User: A leucine on a helix, close beside a strand, lies in the site I want to bind on a Rieske domain-containing protein from Cytophagales.

The target sequence: MKTFTLGQSREQVMALIPDRGIKLVQLGTVKICVSRLGNEFFAFETLCPHQKTPLHQGQVTGLAEVICPLHHFRFDLHTGQVRSGNCAELKVYKNLLCEEGLQIFI

The starting nanobody: QVQLQESGGGLVQPGGSLRLSCAASGFTFSNEDMYWVRQAPEKGLEWVSTIRYDGSITYYKDSVKGRFTVSRDNAKNTLYLQMNSLKPEDAAQYYCAKLDGNYINPNNPYGSRGQGTQVTVSS

In silico complex, binder last:
Amino acid sequence: MKTFTLGQSREQVMALIPDRGIKLVQLGTVKICVSRLGNEFFAFETLCPHQKTPLHQGQVTGLAEVICPLHHFRFDLHTGQVRSGNCAELKVYKNLLCEEGLQIFI
Amino acid sequence: QVQLQESGGGLVQPGGSLRLSCAASGFTFSNEDMYWVRQAPEKGLEWVSTIRYDGSITYYKDSVKGRFTVSRDNAKNTLYLQMNSLKPEDAAQYYCAKLDGNYINPNNPYGSRGQGTQVTVSS
Repeated sequence: MKTFTLGQSREQVMALIPDRGIKLVQLGTVKICVSRLGNEFFAFETLCPHQKTPLHQGQVTGLAEVICPLHHFRFDLHTGQVRSGNCAELKVYKNLLCEEGLQIFI
Repeated sequence: QVQLQESGGGLVQPGGSLRLSCAASGFTFSNEDMYWVRQAPEKGLEWVSTIRYDGSITYYKDSVKGRFTVSRDNAKNTLYLQMNSLKPEDAAQYYCAKLDGNYINPNNPYGSRGQGTQVTVSS
């Protein structure tokens, strides 16, 4: 398990990703998606489990879901569980918002 | 080619106001979240404000809340920062910035930015 810190402070990282936004983030040699809903952050794999569509092109809902832009499958951002669709679960990563930024555990 | 041009800086007294502008070209401005960042002498780049691509959500560094207002005019491809009640600690080179394709590189999180405009606050 590797730990990465995104941003330079709690304040800066909260503003780096506007509410319901999805950003593609480089962490060492790996890329992930990081999204936000209110004051909560979510980290997950970049490609939709169904047909490998980039999820940063999708949408975050008020129910903490990411919607794949191709077939509109929905994945729970806390667990990766499929809420709508027929595919494998989305891989999600733990995160912790600290005074130093957003810690992401891969 | 992405181009960002900041303007509106200058010298003001403490308590004064300035309005910064950022003219954008070479990309679809209305698709991009925009950021104001600043750099004081011998200091790192400091985040100031964020505005979502559609202008519906804004964020501010705690020390500027209530004094600064970020806005955008997507029809004119222009980003603004209204700075009121300016303090000596606000003196810096101000830059507008965007991420490259919603991508965050931790070594350069504000991938594209202009040349900046200087804000000086003195009595």

Advisor: That is target L16, and the nanobody's CDR3 loop pairs with the strand at target L24 and Q26. All structures and outcomes here are computed, and none is confirmed by experiment.

User: Binder D33, in CDR1, touches target P18 and forms a salt bridge with K23. How would binding shift with D33N?

Advisor: It is predicted to weaken. Asparagine only grazes target P18, and losing the charge pair probably matters. The starting design remains the template, the best so far, on which swaps are made.

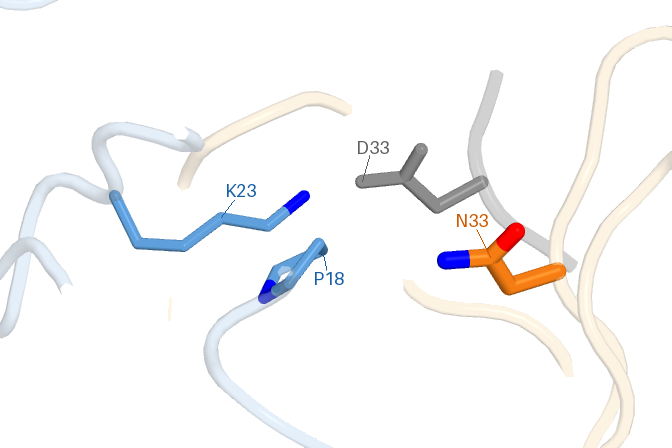
D33N beside target P18 and K23, with the old side chain gray, the new one orange and target residues blue. The close-ups each come from a single predicted structure, whose polar contacts are dashed; some don't hold up in repeat predictions, and the text doesn't count them.

User: Binder I104, in CDR3, nestles against target L16, I17, K23 and V25, with backbone bonds to L24 and Q26. Is D33I/I104W predicted to be the better binder?

Advisor: No, predicted far worse, with no reliable placement. Tryptophan may be too bulky, but the aspartate's charge goes too.

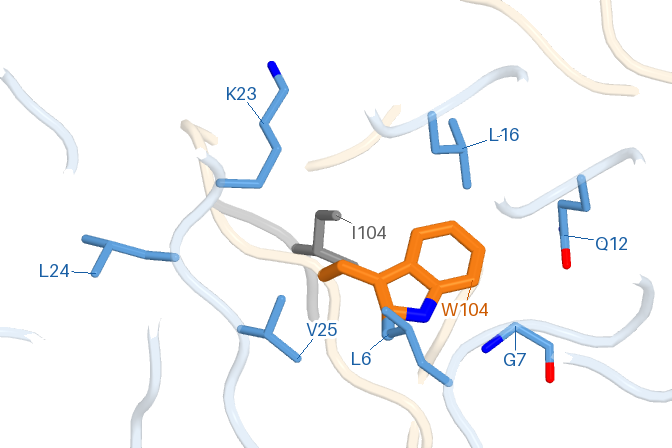
I104W among target L16, K23 and V25.

User: Binder Y110, in CDR3, hydrogen-bonds to target Q12 and touches L16. Is I104L/Y110R a help, a hindrance or neither?

Advisor: A large predicted hindrance, leaving the pose uncertain. Arginine may suit the greasy target L16 poorly, though neither swap is isolated.

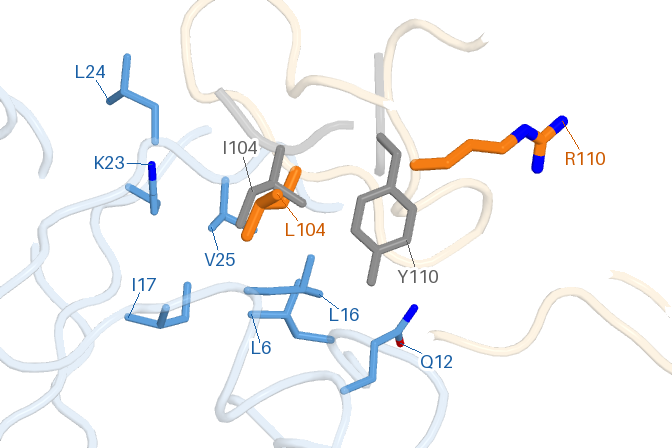
I104L/Y110R near target Q12, L16 and V25.

User: Returning to the salt bridge and the strand pairing, which way does binding move with D33T/I104P?

Advisor: Sharply downward in the prediction, with no trustworthy pose. Proline lacks the backbone NH used in strand pairing, and threonine lacks charge, so either could contribute.

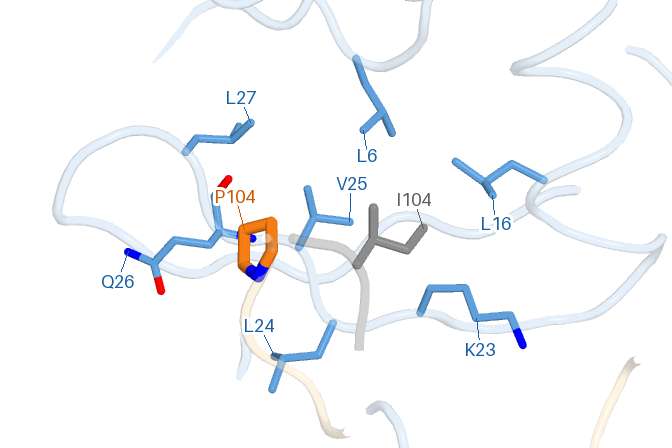
I104P laid onto the template's pose, by target L24, V25 and Q26.

User: Should D33I alone, beside target P18 and K23, bind worse than the template?

Advisor: Yes, it is expected to bind far worse. Isoleucine keeps the P18 contact, but the salt bridge and nearby bonds to the target backbone disappear. Together with D33N, this suggests the charge helps seat this template.

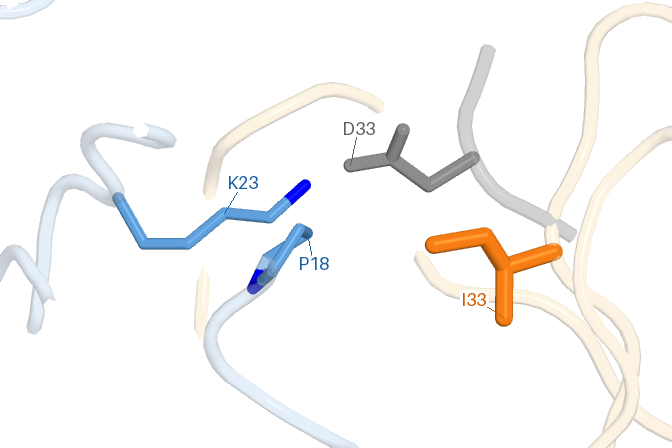
D33I next to target P18 and K23.

User: Binder N102, in CDR3, hydrogen-bonds to target K23 and the L24 backbone. Assess whether N102D/I104L damages binding.

Advisor: It doesn't; predicted binding improves, and this becomes the template. Both positions keep their backbone pairing, while D102 meets target H56 and L104 loses target I17. Binder R52 gains bonds to the target helix, and binder D33 gives up its salt bridge. An acid may suit the surroundings of target K23, but neither swap can take sole credit.

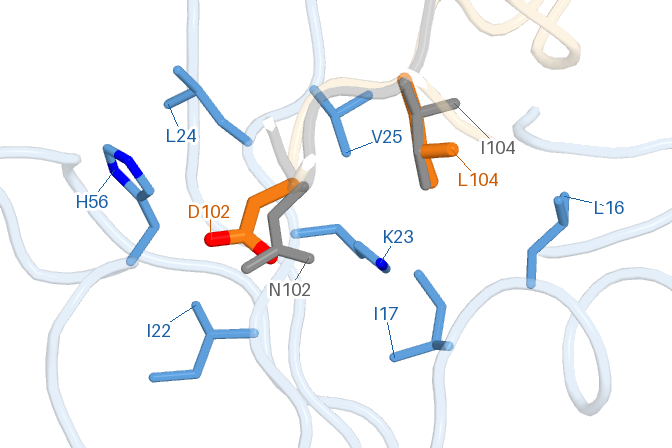
N102D/I104L with target L16, K23, L24 and H56.

User: Binder Y59, in CDR2, lies against target E11, M14 and A15 and hydrogen-bonds to R36. Binder L104 touches target L16, K23 and V25. How would binding shift with Y59K/L104G?

Advisor: It is predicted to weaken greatly, with no settled pose. Glycine probably leaves a hydrophobic gap, while lysine brings positive charge toward target R36.

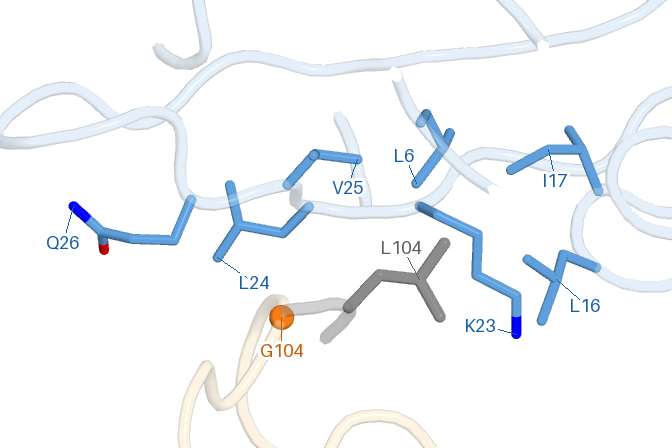
L104G laid onto the template's pose, near target L16, K23 and V25.

User: Binder R52, in CDR2, bonds to the backbone of target M14 and A15 and touches P18. Binder Y103 touches target Q26. Is R52W/Y103F the better binder?

Advisor: No, predicted much worse, and its placement is unreliable. Losing arginine's hydrogen bonds is a plausible cause, though tyrosine's hydroxyl also goes.

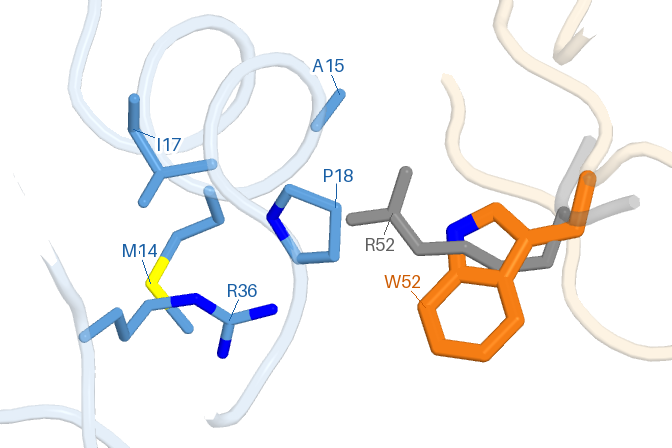
R52W beside target M14, A15 and P18.

User: Binder L99, in CDR3, rests on target L16. What is your verdict on Y59K/L99Q?

Advisor: A major predicted hindrance. Binder K59 sits near the like-charged target R36, and Q99 finds no lasting contact. Repulsion and lost hydrophobic cover probably both contribute.

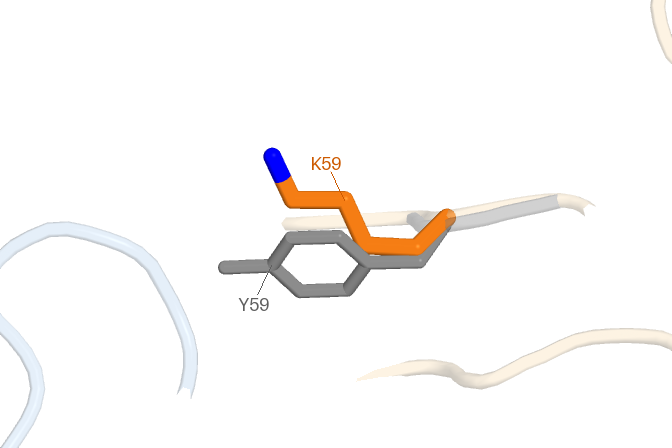
Y59K, with the old binder laid onto the new pose and no target residue near enough to draw.

User: Binder P109, in CDR3, touches target L16, as binder L104 does. Give the direction of any change for L104D/P109T.

Advisor: Steeply downward, as modelled, and no dependable pose emerges. Burying a charge against target L16 and V25 is likely costly, and threonine adds further polarity.

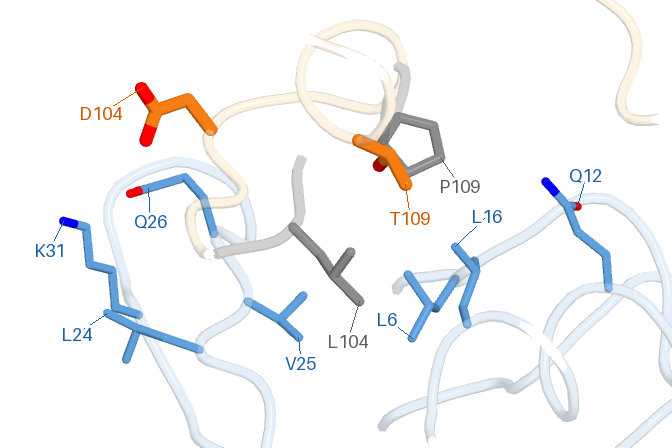
L104D/P109T laid onto the template's pose, by target Q12, L16 and V25.

User: Binder R52 holds the target helix, and binder D102 meets target L24 and H56. Should R52Y/D102N bind worse than the template?

Advisor: Yes, far worse by prediction, with too uncertain a pose to read contacts. Tyrosine probably cannot replace arginine's bonds, and the acid is lost as well.

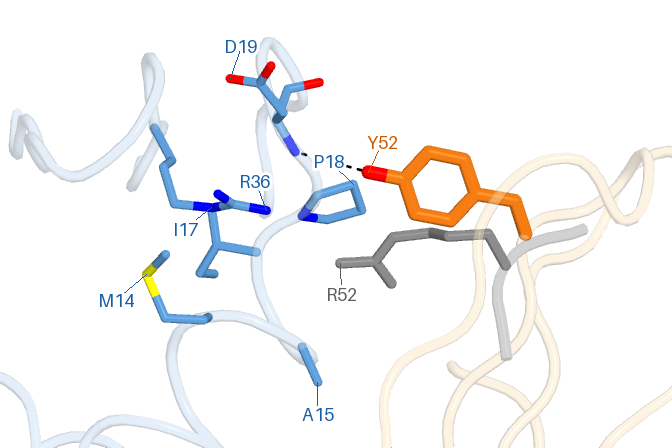
R52Y near target M14, A15, P18 and R36.

User: Binder Y110 still hydrogen-bonds to target Q12. Assess whether D102Y/Y110Q damages binding.

Advisor: It does; predicted binding suffers badly. Binder Y102 touches target L24, Q26 and K31 but loses the backbone pairing, and Q110 holds nothing steadily. The new packing apparently cannot repay the lost hydrogen bonds.

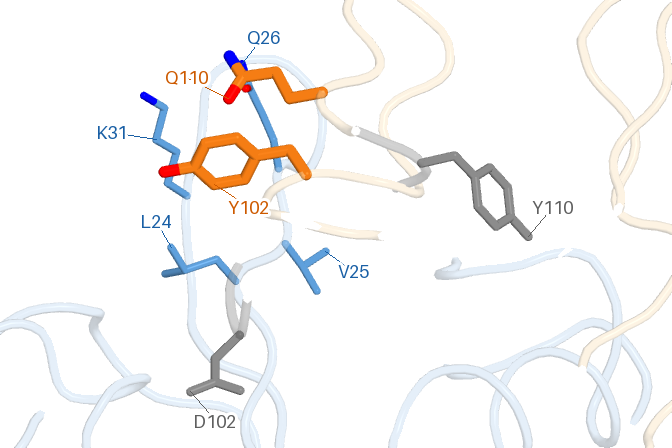
D102Y/Y110Q, with the old binder laid onto the new pose, by target L24, Q26 and K31.

User: With binder Y59 on the target helix and L104 between helix and strand, how would binding shift with Y59K/L104W?

Advisor: It is expected to weaken severely, with no convincing placement. Crowding by tryptophan and repulsion from target R36 are both possible.

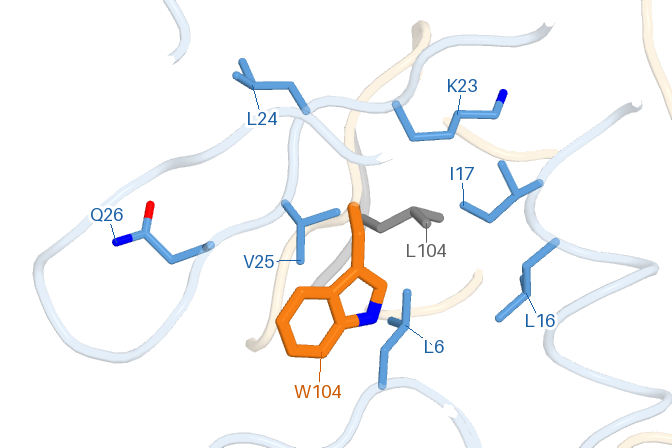
L104W laid onto the template's pose, among target L16, K23 and V25.

User: Binder P109 leans on target L16. Is P109I the better binder?

Advisor: Yes, predicted better, and it becomes the template. Isoleucine touches the same leucine, while binder P106 loses target L6, so the contacts do not explain the gain. A larger hydrophobic side chain may simply fit more snugly.

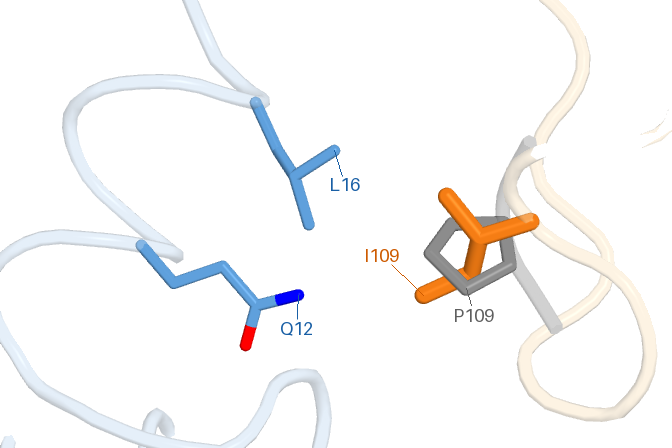
P109I beside target Q12 and L16.

User: Binder L104 contacts target L16, K23 and V25, while G111 in CDR3 has no lasting partner. Is L104I/G111A a help, a hindrance or neither?

Advisor: A predicted help, and both swaps carry forward. The restored isoleucine keeps those partners, alanine makes no steady contact, and binder P106 regains target L6. Isoleucine favors strands and alanine restricts the backbone, so either might steady the loop.

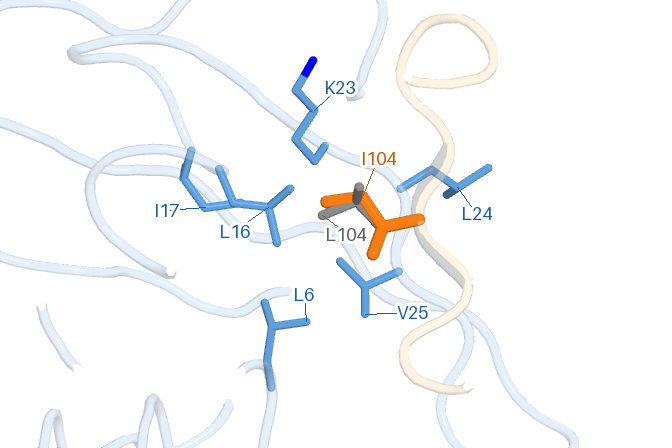
L104I among target L16, K23 and V25.

User: Binder L99 and I109 both touch target L16. Which direction does L99F/I109M take binding?

Advisor: Downward: predicted binding deteriorates. Both still reach L16, and binder D33 recovers its salt bridge, but binder R52 loses its bonds to the helix. The altered shapes may shift how the nanobody sits.

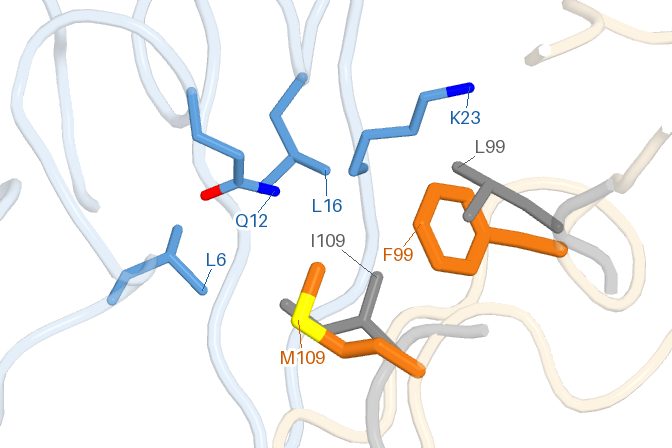
L99F/I109M near target Q12, L16 and K23.

User: Binder P106, in CDR3, touches target L6, V25 and Q26, and binder R52 bonds to target M14 and A15. Should R52W/P106Y bind worse than the template?

Advisor: Yes, predicted worse. Binder Y106 reaches target F4, T5, L6 and L27, with bonds to the T5 and Q26 backbone, but W52 keeps only target P18. The lost helix bonds may outweigh the added contacts.

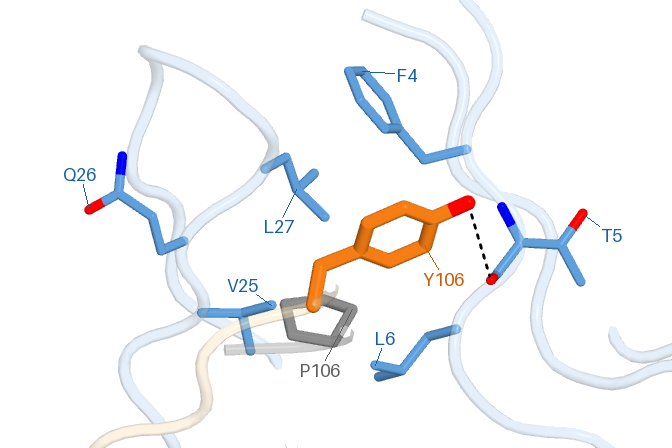
P106Y against target F4, T5, L6 and L27.

User: Which design is best overall?

Advisor: The one carrying N102D/P109I/G111A, with position 104 back at isoleucine. It is predicted to bind far better than the start, and its modelled interface is confident.

Its sequence: QVQLQESGGGLVQPGGSLRLSCAASGFTFSNEDMYWVRQAPEKGLEWVSTIRYDGSITYYKDSVKGRFTVSRDNAKNTLYLQMNSLKPEDAAQYYCAKLDGDYINPNNIYASRGQGTQVTVSS

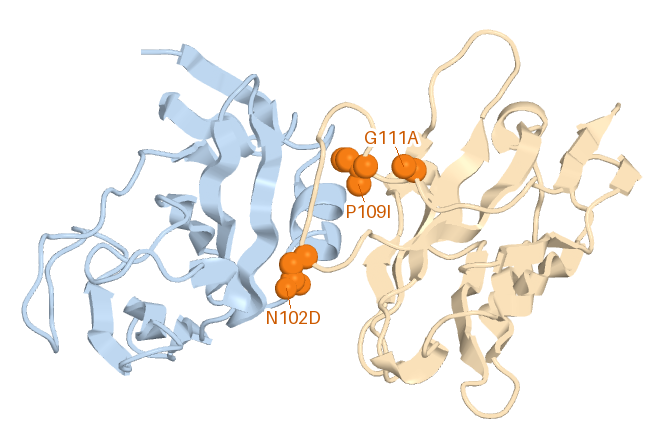
The final complex, with the target pale blue, the binder pale orange and side chains that differ from the start as orange spheres.

User: What does this target want from a binder?

Advisor: The predictions favor hydrophobic cover for target L16, supplied by binder Y35, L99, I104 and I109. They also favor backbone pairing from binder 102 and 104 to target L24 and Q26. Position 104 suits isoleucine or leucine, and 102 suits aspartate, which ends up in a salt bridge with target K23.

Around the helix, they favor binder R52 bonding to the backbone of target M14 and A15, binder Y59 reaching target R36, and binder Y110 reaching target Q12. Binder D33 is best kept, although its salt bridge is absent from the final model.

Designs fare worse in the predictions with glycine, proline, aspartate or tryptophan at binder 104, aromatics at 52, lysine at 59, or replacements for L99 or Y110. Those swaps all come paired with others, so each warning is an inference.